Engineer: The target is the DUF3211 domain-containing protein from Thermofilum sp.

Target sequence: MQNFRLANPEALVDIYRRVAQEAAPAKNVSRGGADLRKLDEAGSNLELVITYVYKPGRFAKEKTVVAVVPVKRAENGVFVGEVGATVIRVLSMKKGNLEEEWSGSLEEAKAQLPEVVGAFEADMEALTKTLSKRS

Starting nanobody, numbered sequentially along the chain: QVQLQESGGGLVQPGGSLRLSCAASGTGSRLYIVGWYRQAPGKERELVASIIGDGRTNYAESVEGRFTISRDNVKNTLYLQMNSLKPEDTAMYYCRDELSKSWGQGTQVTVSS

Predicted starting complex, target first:
Amino acid sequence: MQNFRLANPEALVDIYRRVAQEAAPAKNVSRGGADLRKLDEAGSNLELVITYVYKPGRFAKEKTVVAVVPVKRAENGVFVGEVGATVIRVLSMKKGNLEEEWSGSLEEAKAQLPEVVGAFEADMEALTKTLSKRS
Amino acid sequence: QVQLQESGGGLVQPGGSLRLSCAASGTGSRLYIVGWYRQAPGKERELVASIIGDGRTNYAESVEGRFTISRDNVKNTLYLQMNSLKPEDTAMYYCRDELSKSWGQGTQVTVSS
């Protein structure tokens, strides 16, 4: 997976949403949105948070899958999305509570959630191509 | 550190209404996957309502149709509108940011005649 780069991270979520609309995920996966979080006051460490809704089987409850992509400012002022460092978190309803069922690296998630990881990788590939055309 | 502060609780008669607020602040405090929980004396804490991602909502069966969760992304505030309150809604109400796993301090709701 290639990293993406952009000068203005404030536009990232809007660009993601436009790109994500161009591809259909697997039929048991839908997109639940995205957000950009600032992790420090300087705005040098951000997270792109992408949500998927995943239904693993006909009788299984839906799960919320959250992909957390680090987005860090490099020395030249350009922000780099570190796609390979993505953390995948799975939230599900347990005993009337929304609980984190599982979390892991992108590589670990490929074995557990192949349909969601496939959608995420397609989204990241499209995002990376779009952002590279704007440079 | 995400900091959450609930407000709007109080004493109300059955059939009354209250609106709870949860103001979020601090680094990483975006209200994106968030919920309201409640805990009555002697009971386990339970999810009352949640907003996930771009606005998908979920409600406990016991409150569906009576309670409404909403979010103001400009004010970074989560709300719970509680209508047709019943004595069994009496509890301490907490907001939670599911990404940071942060809890508020809680606001007491008491429904009694």

Analyst: All the structures are models, and every gain, loss or lack of change is a computational estimate, not a measurement.

Engineer: The first mutant is E98Y, in CDR3. What does the glutamate touch, and how does tyrosine compare?

Analyst: Binder Glu98 lies against target Leu98, and its backbone hydrogen-bonds to target Arg89. The mutant is a better predicted binder and becomes the parent. Tyrosine keeps both interactions and adds a hydrogen bond to the target's Leu98 backbone, while nearby binder contacts rearrange. An aromatic ring probably suits this leucine surface better than a carboxylate does.

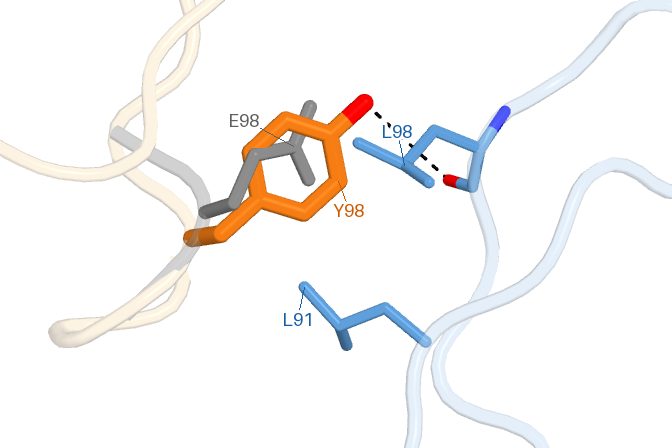
E98Y, with the old side chain in gray, the new one in orange, and target Leu91 and Leu98 in blue. Dashes in these pictures mark polar contacts in a single prediction; the discussion ignores those that don't recur across predictions.

Engineer: What about G53A, in CDR2?

Analyst: Binder Gly53 only grazes target Gly32 and Thr51. Predicted binding is about the same, so the parent stays. The added methyl rests against both residues, but binder Tyr32 loses its hydrogen bond to the target's Gly33 backbone. There seems to be room for a methyl, without net benefit.

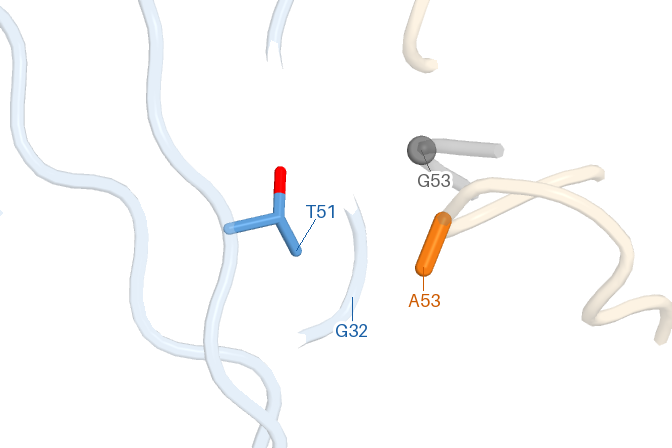
G53A beside target Gly32 and Thr51.

Engineer: And Y32W, in CDR1?

Analyst: Binder Tyr32 covers target Ala34, Asp35 and Val49, and hydrogen-bonds to Thr51 and the backbone of Gly33 and Ala34. The prediction is essentially unchanged. Tryptophan keeps the Thr51 bond and lies along Gly33 to Asp35, giving up Val49 and the backbone bonds. Its broader ring may make up for those losses.

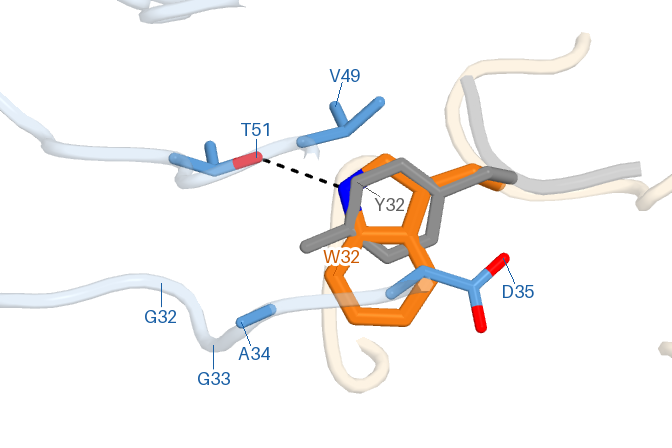
Y32W with target Gly32 to Asp35, Val49 and Thr51.

Engineer: How does L99F fare, in CDR3?

Analyst: Binder Leu99 sits against target Arg37 and Val49, with a backbone hydrogen bond to Arg89. The result is level with the parent. Phenylalanine still meets Arg37 and Val49 but lacks the Arg89 bond. Binder Ile33 loses target Val66, and framework contacts shift. The ring apparently fits, at the price of some rearrangement.

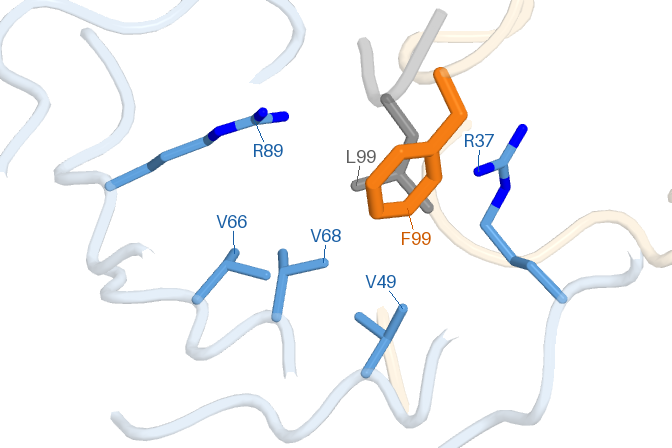
L99F among target Arg37, Val49, Val66, Val68 and Arg89.

Engineer: What happens with R56V, in CDR2?

Analyst: In the parent, binder Arg56 leans on target Val53 and forms a salt bridge with Glu62. This is a predicted loss. Valine makes no lasting contact with the target, probably because it has neither the reach nor the charge of arginine.

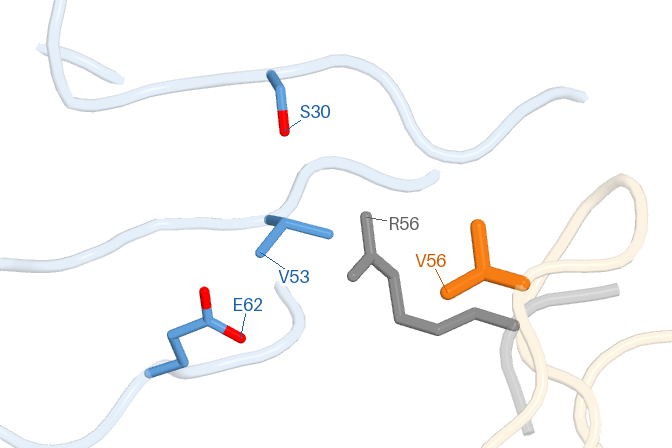
R56V near target Ser30, Val53 and Glu62.

Engineer: Back in CDR3, what does Y98F do?

Analyst: Binder Tyr98 contacts target Leu98 and hydrogen-bonds to its backbone, while its own backbone bonds to Arg89. Predicted binding holds steady, and tyrosine is retained. Phenylalanine drops the bond to Leu98 but keeps the rest. That suggests the ring, more than the hydroxyl, accounts for the earlier gain.

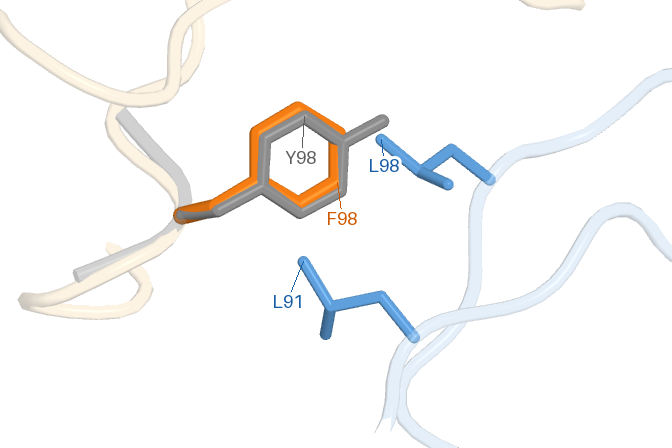
Y98F beside target Leu91 and Leu98.

Engineer: How about G28L, in CDR1?

Analyst: Binder Gly28 makes a backbone-to-backbone hydrogen bond with target Lys38. The mutant is a poorer predicted binder. Leucine touches target Arg37 and Leu39, but the hydrogen bond is gone. Glycine may allow a close approach or a backbone shape that leucine cannot match.

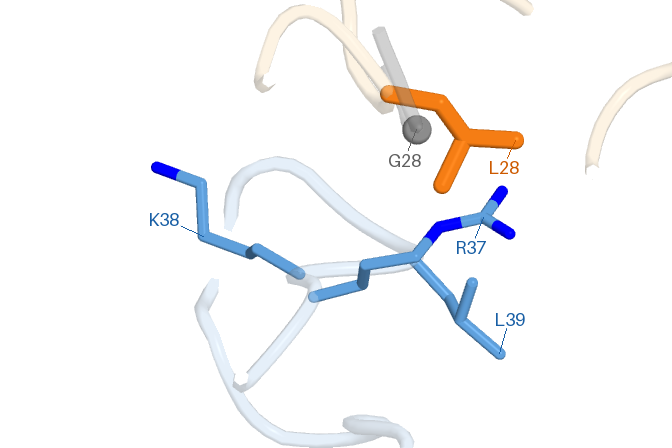
G28L alongside target Arg37, Lys38 and Leu39.

Engineer: What does R56L give?

Analyst: It removes the same binder arginine that reaches target Val53 and Glu62, and the predicted loss is large. Leucine touches target Gly32 instead, while binder Asp54 stops resting against that residue. As with valine, the missing salt bridge is a likely cause, and the disturbed neighbour may add to the cost.

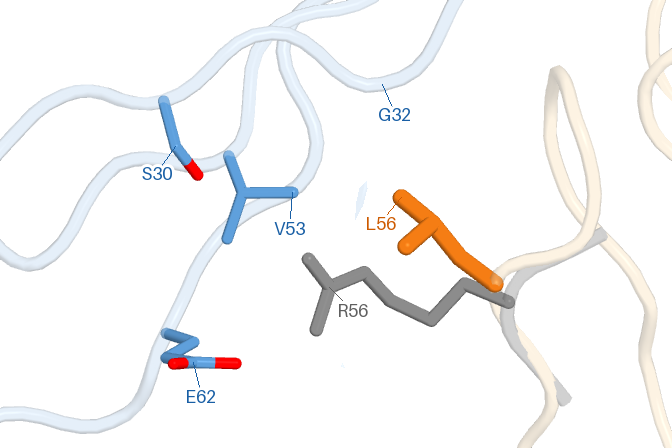
R56L with target Ser30, Gly32, Val53 and Glu62.

Engineer: And L99E?

Analyst: Binder Leu99 has its contacts with target Arg37 and Val49 and its backbone bond to Arg89. Glutamate makes a far poorer predicted binder. The complex has no reliably modelled arrangement, so new contacts cannot be described. Despite the nearby arginines, the site probably needs a nonpolar group against Val49.

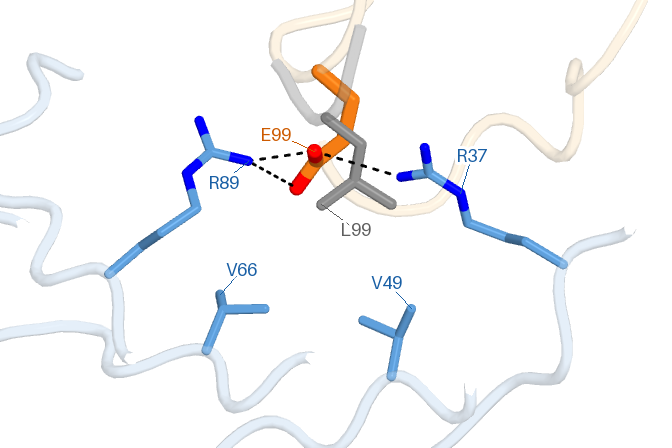
L99E with target Arg37, Val49, Val66 and Arg89.

Engineer: What is the effect of K101R, also in CDR3?

Analyst: Binder Lys101 sits close to target Arg89, positive charge beside positive charge. The replacement brings a predicted gain and joins E98Y in the parent. Arginine remains near Arg89 but also forms a salt bridge with target Glu100. Its longer, forked side chain plausibly reaches a partner that lysine misses.

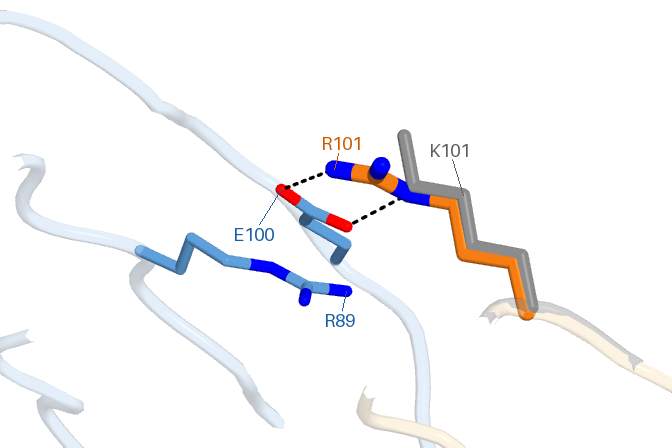
K101R near target Arg89 and Glu100.

Engineer: On that parent, how does G53K do?

Analyst: Binder Gly53 has just its faint contact with target Gly32 and Thr51. Predicted binding falls sharply. Lysine puts a positive charge near target Arg17, binder Asp54 loses contact with target Gly33, and binder Tyr37 with target Asn97. Both repulsion and crowding could contribute.

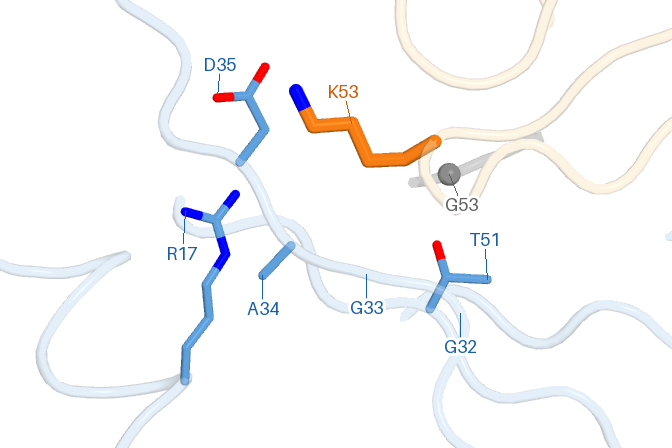
G53K with target Arg17, Gly32 to Asp35 and Thr51.

Engineer: What about L99F, now with Arg101 in the binder?

Analyst: Binder Leu99 still meets target Arg37 and Val49 and bonds to Arg89. This time the replacement is a predicted loss. The ring additionally reaches target Val68, but the Arg89 bond disappears, binder Ile33 again loses target Val66, and binder Arg30 leaves target Arg37. New hydrogen bonds elsewhere do not compensate. The contacts do not clearly explain why the two backgrounds differ, but phenylalanine helps in neither.

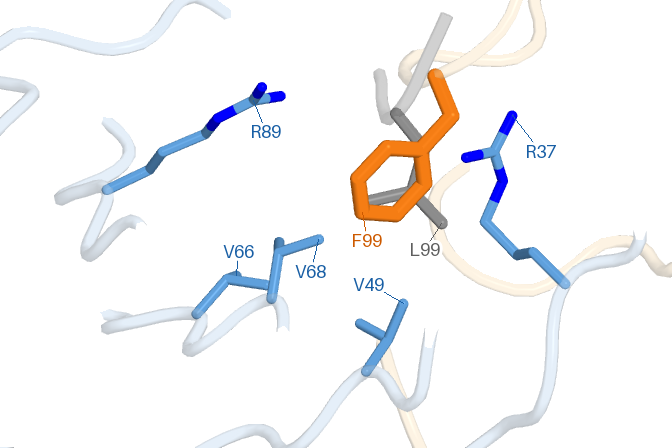
L99F in the Arg101 background, with target Arg37, Val49, Val66, Val68 and Arg89.

Engineer: How does D54E compare, in CDR2?

Analyst: Binder Asp54 forms a salt bridge with target Arg17, lies against Gly32 and Gly33, and bonds backbone to backbone with Gly32. There is no appreciable predicted change, so aspartate stays. Glutamate preserves the salt bridge and backbone bond, rests on Gly33 and adds a hydrogen bond to the Ala34 backbone. Either acid seems able to serve Arg17.

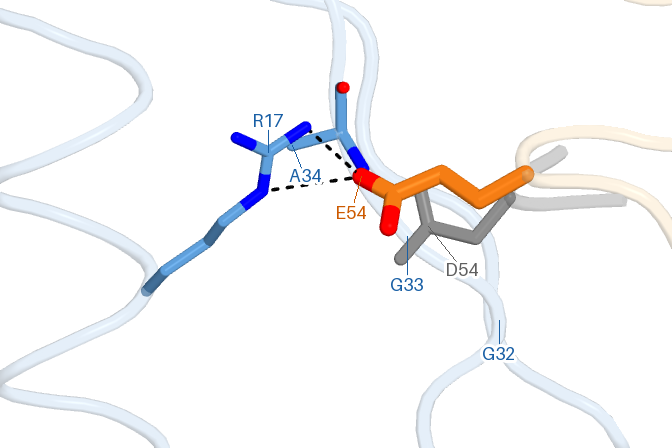
D54E with target Arg17, Gly32, Gly33 and Ala34.

Engineer: And G53E, next door?

Analyst: Binder Gly53, again, merely brushes target Gly32 and Thr51. The mutant is a much poorer predicted binder. Glutamate does form a salt bridge with target Arg17 and touches Gly33, and hydrogen bonds appear elsewhere. However, binder Arg30, Ile33 and Ile52 lose their contacts with target Arg37, Val66 and Leu98, respectively. Since both charges fare badly while alanine is tolerated, size is the likelier problem.

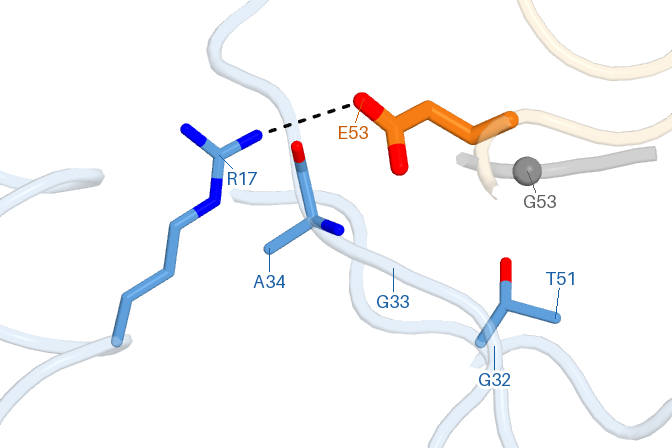
G53E with target Arg17, Gly32, Gly33, Ala34 and Thr51.

Engineer: What does G28L do on the current parent?

Analyst: Binder Gly28 still has its backbone bond to target Lys38. A predicted loss follows here too. Leucine touches only target Leu39, the bond is again absent, and binder Arg30 and Tyr98 lose contact with target Arg37 and Leu91, respectively. The repeat supports the idea that this backbone pairing matters more than added hydrophobic surface.

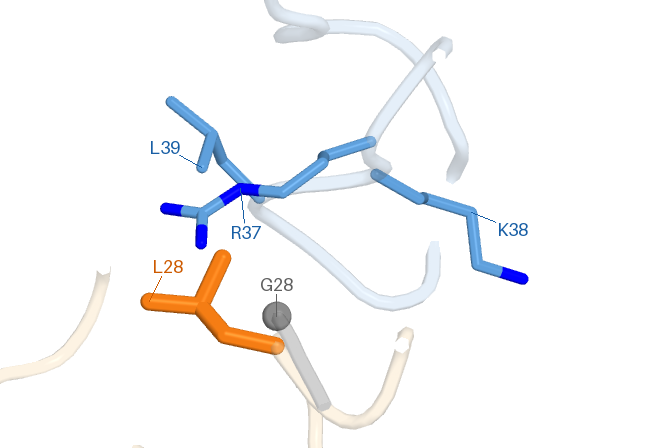
G28L in the Arg101 background, beside target Arg37, Lys38 and Leu39.

Engineer: How about T27I, in CDR1?

Analyst: Binder Thr27 rests against Leu39 and Asp40 in a target loop. Predicted binding stays much the same, and threonine is kept. Isoleucine holds both contacts and extends to target Glu41. This largely acidic loop probably offers little reward for extra hydrocarbon.

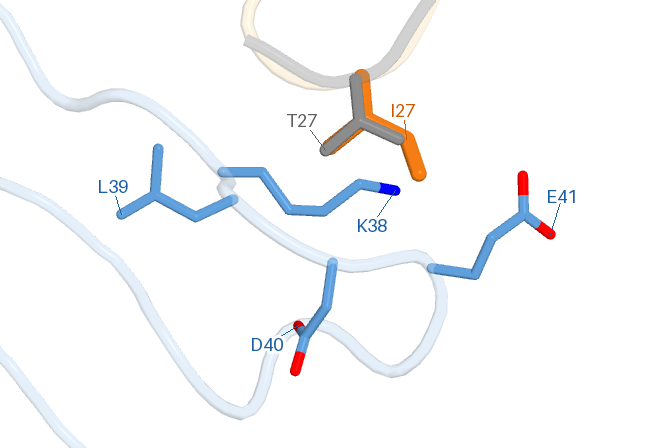
T27I along target Lys38, Leu39, Asp40 and Glu41.

Engineer: Which design comes out best overall?

Analyst: E98Y+K101R is a far better predicted binder than the starting nanobody, and its interface is modelled with confidence.

Its sequence is: QVQLQESGGGLVQPGGSLRLSCAASGTGSRLYIVGWYRQAPGKERELVASIIGDGRTNYAESVEGRFTISRDNVKNTLYLQMNSLKPEDTAMYYCRDYLSRSWGQGTQVTVSS

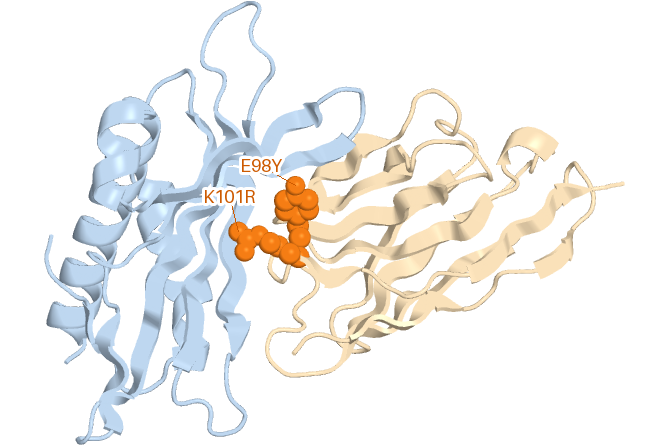
The final complex, with the target in pale blue, the binder in pale orange, and the side chains changed by E98Y+K101R as orange spheres.

Engineer: What does this target want from a binder?

Analyst: In CDR3, the predictions favor an aromatic ring at binder position 98, against target Leu91 and Leu98, with the hydroxyl optional. They favor leucine at 99, against target Arg37 and Val49, and arginine at 101 to reach target Glu100.

In CDR2, they favor an acid at 54 for target Arg17, arginine at 56 for target Glu62 and Val53, and glycine or alanine at 53. In CDR1, they favor glycine at 28 for backbone pairing with target Lys38, and accept tyrosine or tryptophan at 32 and threonine or isoleucine at 27. Binder Arg30, paired with target Asp35, also supports the modelled interface, as do Ile33, Tyr37, Leu47 and Ile52, though none of these is varied.

The replacements to avoid, by these predictions, are long charged side chains at 53, aliphatic ones at 56, leucine at 28 and glutamate at 99, where phenylalanine is neutral at best. An added contact, even a salt bridge, can still leave a poorer predicted binder when it displaces contacts already there.